Mutations in an antibody Fv against a DUF2188 protein

The starting design is an antibody Fv modelled against a DUF2188 domain-containing protein from Campylobacterota, sitting along one strand and the loop before it. Structures and outcomes alike are computed, with each effect drawn from comparing predicted interfaces and nothing measured.

Target: MSRVSVSKHEKGWQAKVAGNERASKVCSTQAECREYGIELAKKNNAEFTLHGRNGQIREKNSYGNDPRSIKG

Starting design: VH: EVQLVESGGGLVKPGGSLRLSCAASGFTFSEDFMHWVRQTPEKRLEWVATIDPDGDNKYFPDSVKGRFTISRDNAKNSLYLQMNSLRAEDTAVYYCARLDFLSINGEPINNVVWGQGTTVTVSS VL: DIVMTQTPLSLSVTPGQPASISCKSSQRLSEDGGDDELNWYLQKPGQSPQLLIYYASYRASGVPDRFSGSGSGTDFTLKISRVEAEDVGVYYCMQDYGSPLTFGGGTKVEIK

Co-folded model of the target and the binder:
């Protein structure tokens, strides 16, 4: 399962896919990157993490297949 | 059962050193930021150190920077605080804590745990 | 550093009466569109601090509904609608929005 993280960036915020060297998006606000990162995670059936200004994880969402959803 | 247990407190002379330990159980220690917070005799709470899950990033207030070091051993579920060049104002009860708040799949989760504390006294 | 100013320093409350504690921060505790990262703790005599409220207004699990948090931006309030004997102790606000993490100076609540 891939991971999309939103974290503090030198010039604002970034949304980044684990394993990639570059951010998928750089944003001026956390909220902007959060929206982008969630949609990217949903599109890729990925885990999403949102980090606060100090780097600590504030949200974790899994958009991978729920076993119940797969059966259904 | 989530639990944090501190140890290593004691009496030490100014200029001395002391190493505190914190044993964690009941959660995936390697995924969490961990903190040390101290409570002075006047009952003020002061943050003293933070370490990220993999130990790469460490944070300290100016009052202890350069004197205190934080570390973790994720294989042993253990957190440490190395205190050097101790001063009388470092006298406190030292707590190991997990202070993170997060939403998991849209559900707010209280992730906060404090240990019982270990007492450090810096006195001649 | 984000300075957290608590008032009053102490309260002496008749059982069953309300109590209100103010916490003011020197700067905002939220990102645009984000939650206020302001927490309330109670430290009962002889115990370590325990979380009451997080994100300014969410009650921690097991916390009675007589406790409520409110406020936003830089002004935050903890209210106890009916103080009980078990509510005695020192109340602290804490912000974990910025570094360093900082606490208010505490408000001692006792029964008169």
């Amino acid at each position: 399962m891939s991971r999309v993280s939103v974290s503090k960036h030198e010039k604002g915020w970034q949304a980044k896919v684990a394993g990639n060297e570059r951010a998928s998006k750089v944003c001026s606000t956390q909220a902007e990157c959060r929206e982008y990162g969630i949609e990217l995670a949903k599109k890729n059936n990925a885990e999403f993490t949102l980090h606060g200004r100090n780097g600590q994880i504030r949200e974790k969402n899994s958009y991978g297949n729920d076993p119940r959803s797969i059966k259904g | 059962e989530v639990q944090l247990v501190e140890s290593g407190g004691g009496l030490v002379k100014p200029g001395g050193s002391l190493r505190l330990s914190c044993a964690a159980s009941g959660f995936t220690f390697s995924e969490d930021f961990m903190h040390w917070v101290r409570q002075t005799p006047e009952k003020r709470l002061e943050w003293v150190a933070t370490i990220d899950p993999d130990g790469d990033n460490k944070y300290f207030p100016d009052s202890v920077k350069g004197r205190f070091t934080i570390s973790r051993d994720n294989a042993k579920n253990s957190l440490y605080l190395q205190m050097n060049s101790l001063r009388a104002e470092d006298t406190a009860v030292y707590y190991c804590a997990r202070l993170d708040f997060l939403s998991i799949n849209g559900e707010p989760i209280n992730n906060v745990v404090w240990g019982q504390g270990t007492t450090v006294t810096v006195s001649s | 550093d984000i300075v957290m100013t608590q008032t009053p320093l102490s309260l002496s409350v008749t059982p069953g009466q309300p109590a209100s504690i103010s916490c003011k921060s020197s700067q905002r505790l939220s990102e645009d569109g984000g939650d206020d990262e302001l927490n309330w703790y109670l430290q009962k005599p002889g115990q370590s601090p325990q979380l009451l409220i997080y994100y300014a207004s969410y009650r921690a699990s097991g916390v009675p509904d007589r406790f409520s948090g409110s406020g936003s931006g830089t002004d935050f309030t903890l209210k106890i609608s009916r103080v009980e004997a078990e509510d005695v102790g020192v109340y602290y606000c804490m912000q974990d929005y910025g570094s360093p993490l900082t606490f208010g100076g505490g408000t001692k609540v006792e029964i008169k």

H: and L: mark the binder's heavy and light chains, each numbered sequentially, and unprefixed residues are the target's. CDR-H3 pairs backbone to backbone with Arg58 and Lys60, while H:Phe33 rests on Gly55 and Gln56. Acidic light-chain residues form salt bridges with Arg53 and Arg58.

Trial 1. What's the verdict on glycine in place of H:Asn105? Prediction: unfavourable, with weaker binding. This CDR-H3 asparagine hydrogen-bonds with Lys60, Asn61 and Ser62, whereas the glycine variant cannot be placed reliably. Losing the side chain and loosening the backbone may both matter.

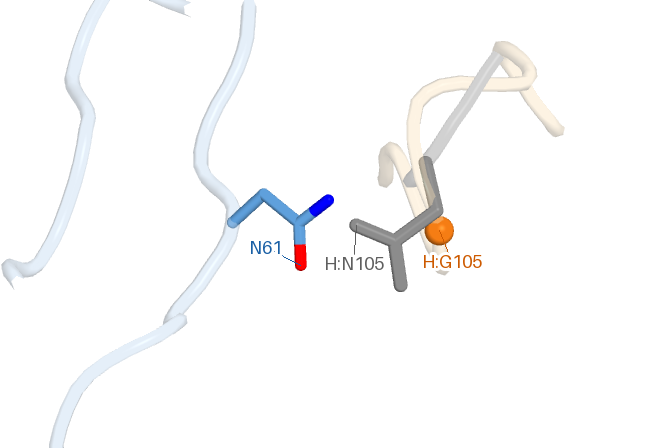
Glycine (orange) in place of H:Asn105 (gray) near target Asn61 (blue), with the old binder overlaid on the new pose. Each close-up shows one of several predicted models, with close polar atoms joined by dashes; the discussion ignores those that don't recur across predictions.

Trial 2. Is glutamate in place of L:Gly98 bad news for binding? Prediction: no, it is very good news. This CDR-L3 position trades a backbone hydrogen bond to Asn54 for packing against Arg53. An acid plausibly suits that positive neighbour, though no salt bridge appears here. The variant becomes the running best.

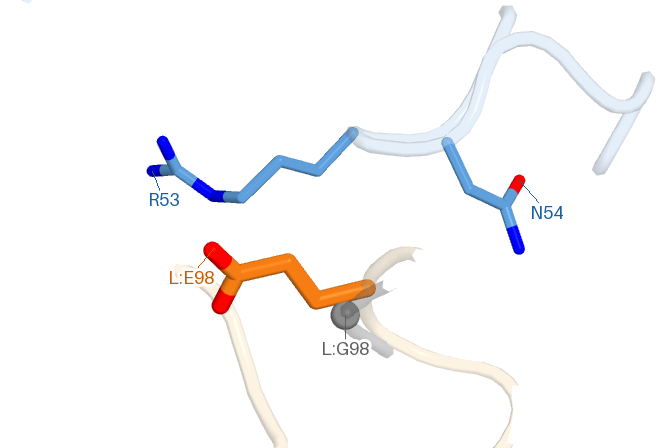
Glutamate in place of L:Gly98, with Arg53 and Asn54.

Trial 3. True or false: with leucine in place of H:Asp100, the design binds about as well as the running best? Prediction: false; it binds far worse. The CDR-H3 aspartate only grazes Gln56, yet leucine leaves the pose uncertain. So faint a contact does not explain the loss; perhaps aspartate supports the loop's shape.

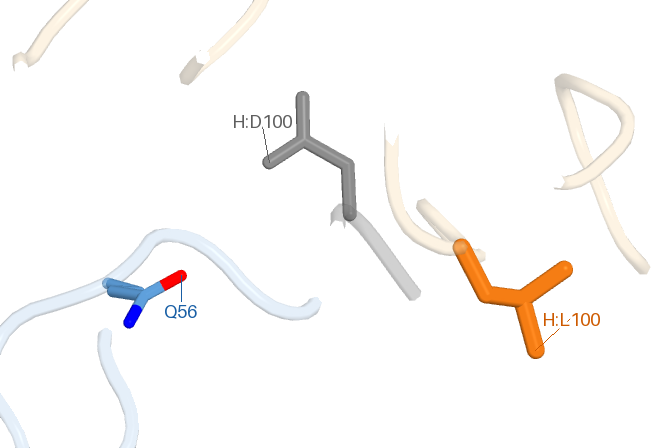
Leucine in place of H:Asp100, with Gln56.

Trial 4. Does tyrosine in place of H:Leu102 improve on the running best? Prediction: no, binding declines. Either side chain lies against Ile57, Arg58 and Lys60, so the contacts leave the reason open. A larger, more polar ring may fit this CDR-H3 position less comfortably.

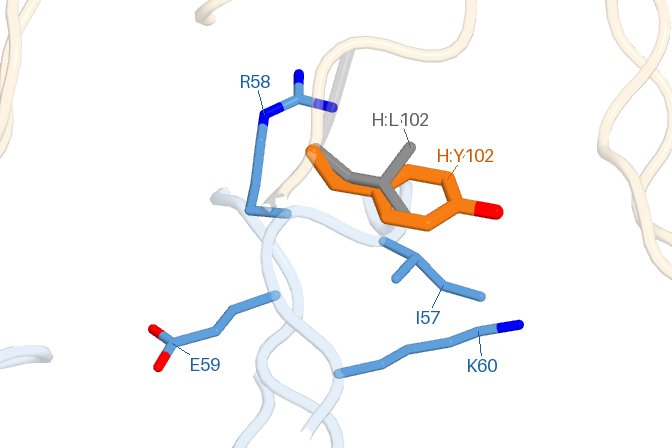
Tyrosine in place of H:Leu102, with Ile57 through Lys60.

Trial 5. Does tryptophan in place of H:Leu102 make the association less stable? Prediction: yes, much less stable. Of leucine's packing partners only Lys60 remains, and neighbouring H:Ser103 loses its backbone bond with Arg58. Together with the tyrosine result, this suggests that room here is limited.

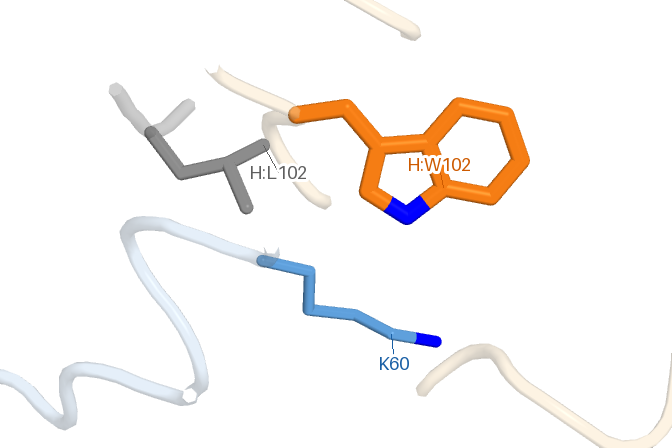
Tryptophan in place of H:Leu102 near Lys60, with the old binder overlaid on the new pose.

Trial 6. What's the verdict on proline in place of H:Phe33 together with isoleucine in place of H:Leu102? Prediction: unfavourable, with far weaker binding. In CDR-H1, packing on Gly55 and Gln56 gives way to contact with Ile57. The isoleucine keeps Ile57 and Lys60 but loses Arg58. Either mutation, or both, could be responsible.

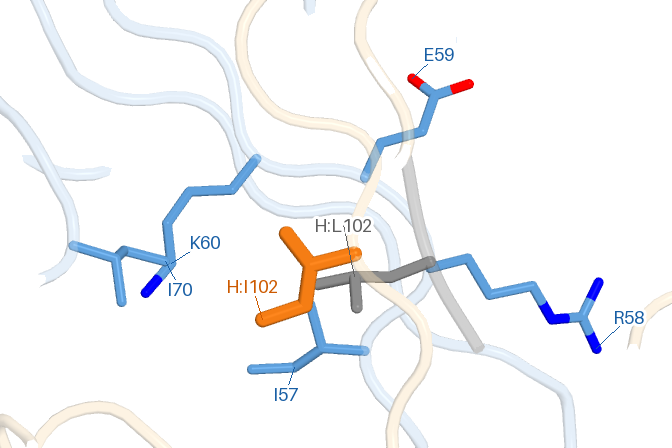
Isoleucine in place of H:Leu102, with Ile57 through Lys60 and Ile70.

Trial 7. Is histidine in place of H:Asn105 bad news for binding? Prediction: yes, very bad news. The backbone bond to Asn61 survives, but those with Lys60 and Ser62 disappear, and H:Leu102 leaves Ile57. The ring seems to disturb how CDR-H3 follows the strand.

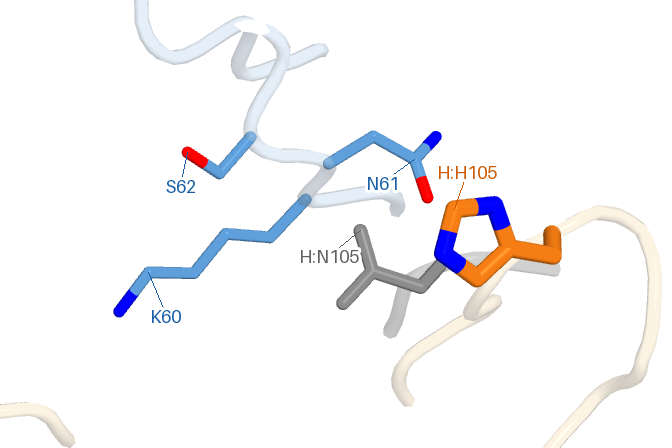
Histidine in place of H:Asn105, with Lys60, Asn61 and Ser62.

Trial 8. True or false: aspartate in place of H:Ser103 leaves binding about equal to the running best's? Prediction: false; the variant binds far worse. Serine pairs its backbone with Arg58 and Lys60, while aspartate yields no trustworthy pose despite those positive neighbours. Aspartate's low preference for strand conformations is one possible reason.

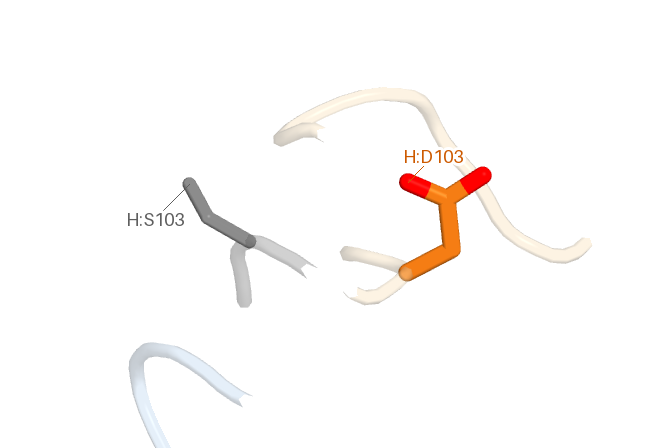
Aspartate in place of H:Ser103, with the old binder overlaid on the new pose.

Trial 9. Compared with the running best, does tryptophan in place of L:Tyr97 improve binding? Prediction: no, it declines sharply. This CDR-L3 residue still lies against Arg53 but loses its hydrogen bond to it. The Arg53 salt bridge passes from L:Glu31 to L:Glu98, L:Glu31 rearranges against Trp13 and Gln30, and H:Leu102 loses Lys60. The larger ring may be crowding the site.

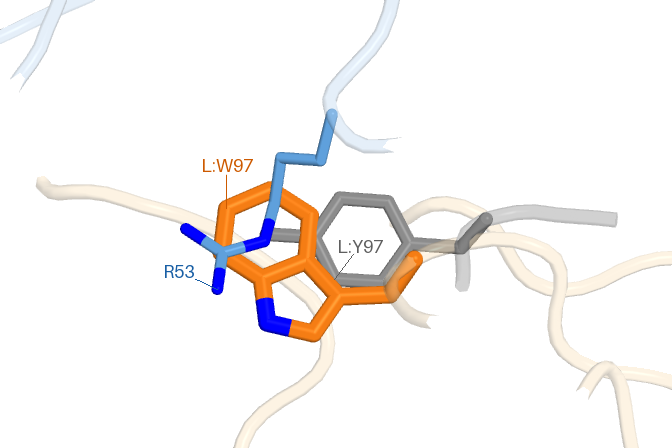
Tryptophan in place of L:Tyr97, with Arg53.

Trial 10. Do serine in place of L:Asp96 and leucine in place of L:Tyr97 make the association less stable? Prediction: no, it becomes more stable. Serine keeps the backbone bond to Arg58, giving up that salt bridge and a backbone bond to Asn54. Leucine packs against Arg53 without tyrosine's hydrogen bond. Meanwhile Arg53 gains a salt bridge with L:Glu98 and packing from L:Glu31, and the H:Leu99 backbone bonds to Gln56. These gains may outweigh the losses, though neither mutation can be credited alone. Both enter the running best.

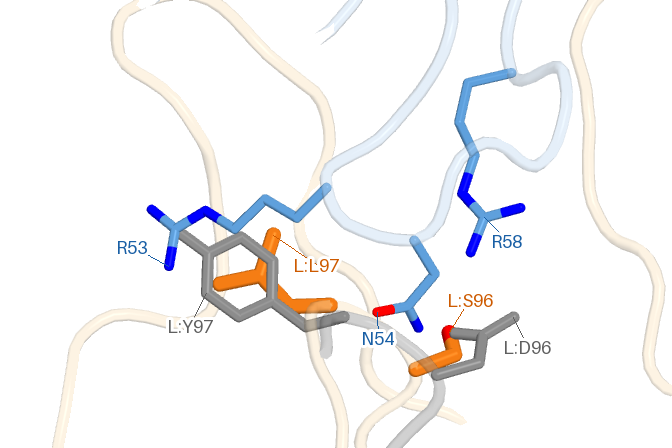
Serine in place of L:Asp96 and leucine in place of L:Tyr97, with Arg53, Asn54 and Arg58.

Trial 11. What's the verdict on isoleucine in place of L:Glu31 with aspartate in place of L:Tyr55? Prediction: strongly unfavourable. The CDR-L1 glutamate touches Trp13 and Gln30 and forms a salt bridge with Arg53, while the CDR-L2 tyrosine only brushes Arg58. The variant has no dependable pose. The lost charge pair is a plausible cause, but the mutations are not tested separately.

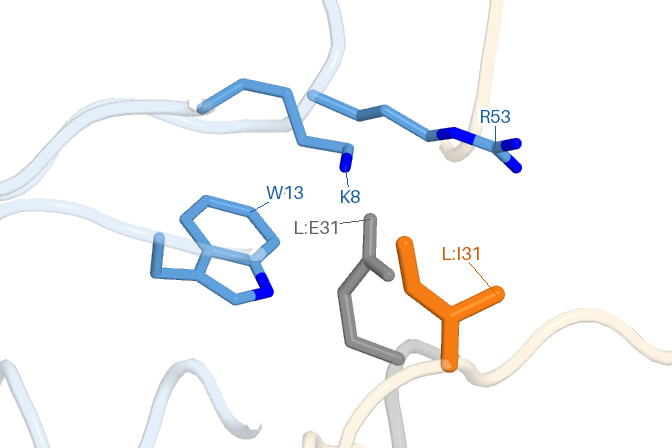
Isoleucine in place of L:Glu31 near Lys8, Trp13 and Arg53, with the old binder overlaid on the new pose.

Trial 12. Is arginine in place of H:Ser103 bad news for binding? Prediction: no, it is good news, and arginine joins the running best. The backbone bonds with Arg58 and Lys60 are unchanged, so contacts do not explain the gain. Arginine may favour an extended backbone more than serine or aspartate does.

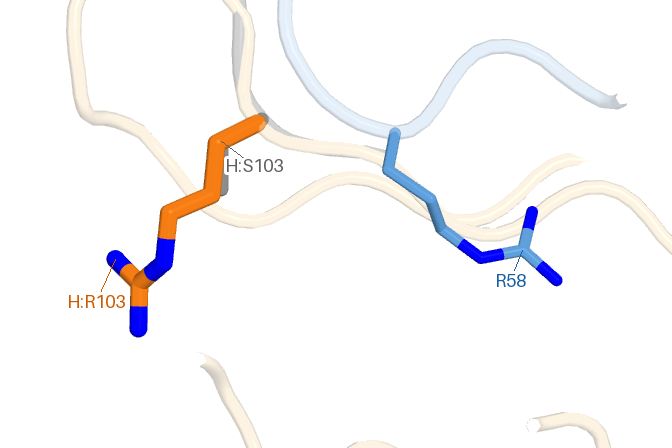
Arginine in place of H:Ser103, with Arg58.

Trial 13. True or false: with alanine in place of L:Asp32, the design binds about as well as the running best? Prediction: true. Either residue at this CDR-L1 position merely skims Ala31, suggesting a peripheral role. H:Leu102 loses its packing on Lys60 without evident cost. The running best keeps aspartate.

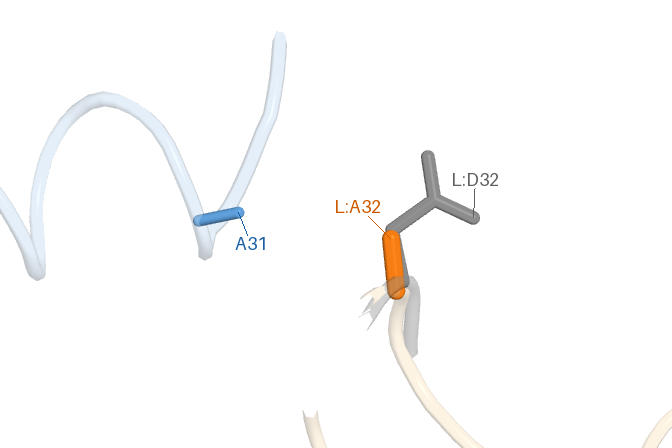
Alanine in place of L:Asp32, with target Ala31.

Trial 14. Does tyrosine in place of H:Asn105 improve on the running best? Prediction: no, binding declines. Tyrosine keeps the hydrogen bonds with Lys60 and Ser62, adds a backbone bond to Asn61, and rests against Asn61 and Ser62. These richer contacts do not account for the decline; the compact asparagine may simply fit with less strain.

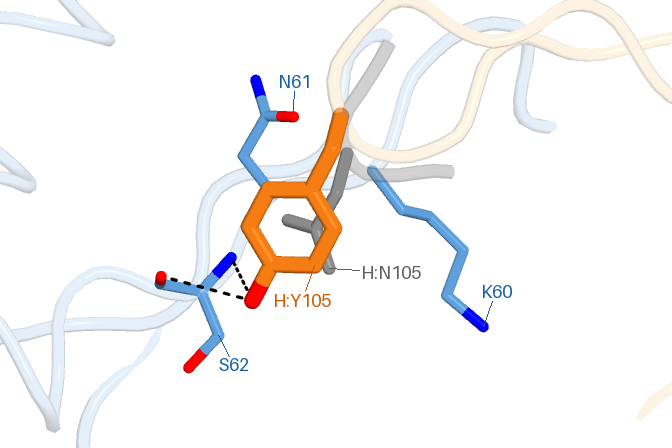
Tyrosine in place of H:Asn105, with Lys60, Asn61 and Ser62.

Trial 15. Does serine in place of H:Leu99 make the association less stable? Prediction: yes, far less stable. Leucine's backbone bonds to Gln56, whereas serine makes no consistent target contact and the binder sits differently. The hydrophobic side chain may brace CDR-H3 from within.

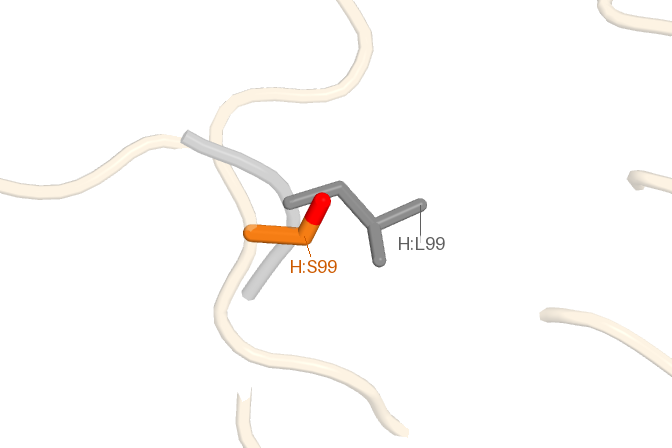
Serine in place of H:Leu99, with the old binder overlaid on the new pose.

Trial 16. What's the verdict on leucine in place of H:Gly106 with glutamine in place of L:Glu98? Prediction: unfavourable, with much weaker binding. In CDR-H3, leucine adds only glancing contacts with Arg34 and Glu59 to glycine's light touch on Asn61. Neutral glutamine stays against Arg53 without the salt bridge. The pose shifts, H:Leu102 loses Ile57, and H:Asn105 loses Ser62. Added bulk and lost charge could each contribute.

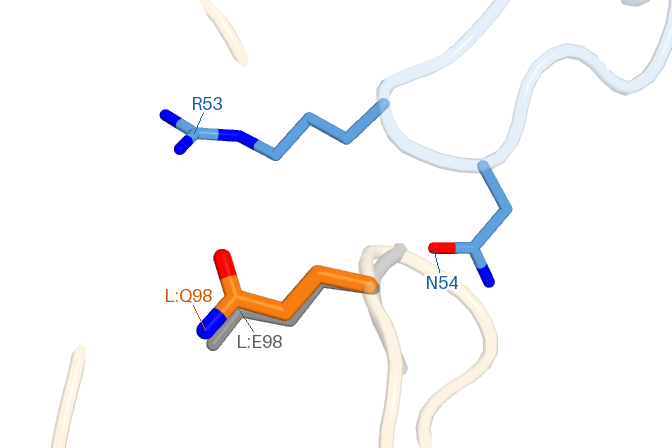
Glutamine in place of L:Glu98, with Arg53 and Asn54.

The overall best is the design from trial 12, carrying H:Arg103, L:Ser96, L:Leu97 and L:Glu98. It is predicted to bind far better than the start, and its interface is modelled with confidence.

Final design: VH: EVQLVESGGGLVKPGGSLRLSCAASGFTFSEDFMHWVRQTPEKRLEWVATIDPDGDNKYFPDSVKGRFTISRDNAKNSLYLQMNSLRAEDTAVYYCARLDFLRINGEPINNVVWGQGTTVTVSS VL: DIVMTQTPLSLSVTPGQPASISCKSSQRLSEDGGDDELNWYLQKPGQSPQLLIYYASYRASGVPDRFSGSGSGTDFTLKISRVEAEDVGVYYCMQSLESPLTFGGGTKVEIK

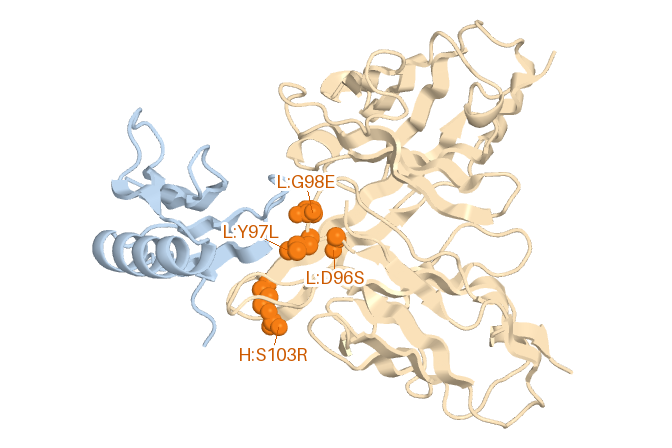
The final complex, with the target pale blue, the binder pale orange and side chains that differ from the start as orange spheres.

What, then, does this target want? Along its strand, the predictions favour a CDR-H3 that pairs backbone to backbone with Arg58 and Lys60 through H:Arg103 and H:Asn105. They prefer arginine over serine or aspartate at the first position, and a compact amide over glycine or a ring at the second. Nearby, they favour the moderate aliphatic bulk of H:Leu102 over aromatics. H:Leu99 and H:Asp100 appear worth keeping despite little side-chain contact with the target, and H:Phe33 covers Gly55 and Gln56, though it is never tested alone.

Around Arg53, the predictions favour the acids L:Glu31 and L:Glu98, with L:Leu97 alongside L:Ser96, while L:Glu37 supplies the salt bridge to Arg58. They argue against tryptophan beside Arg53, against adding an acid merely because positive residues are near, and against assuming that more contacts make a better design.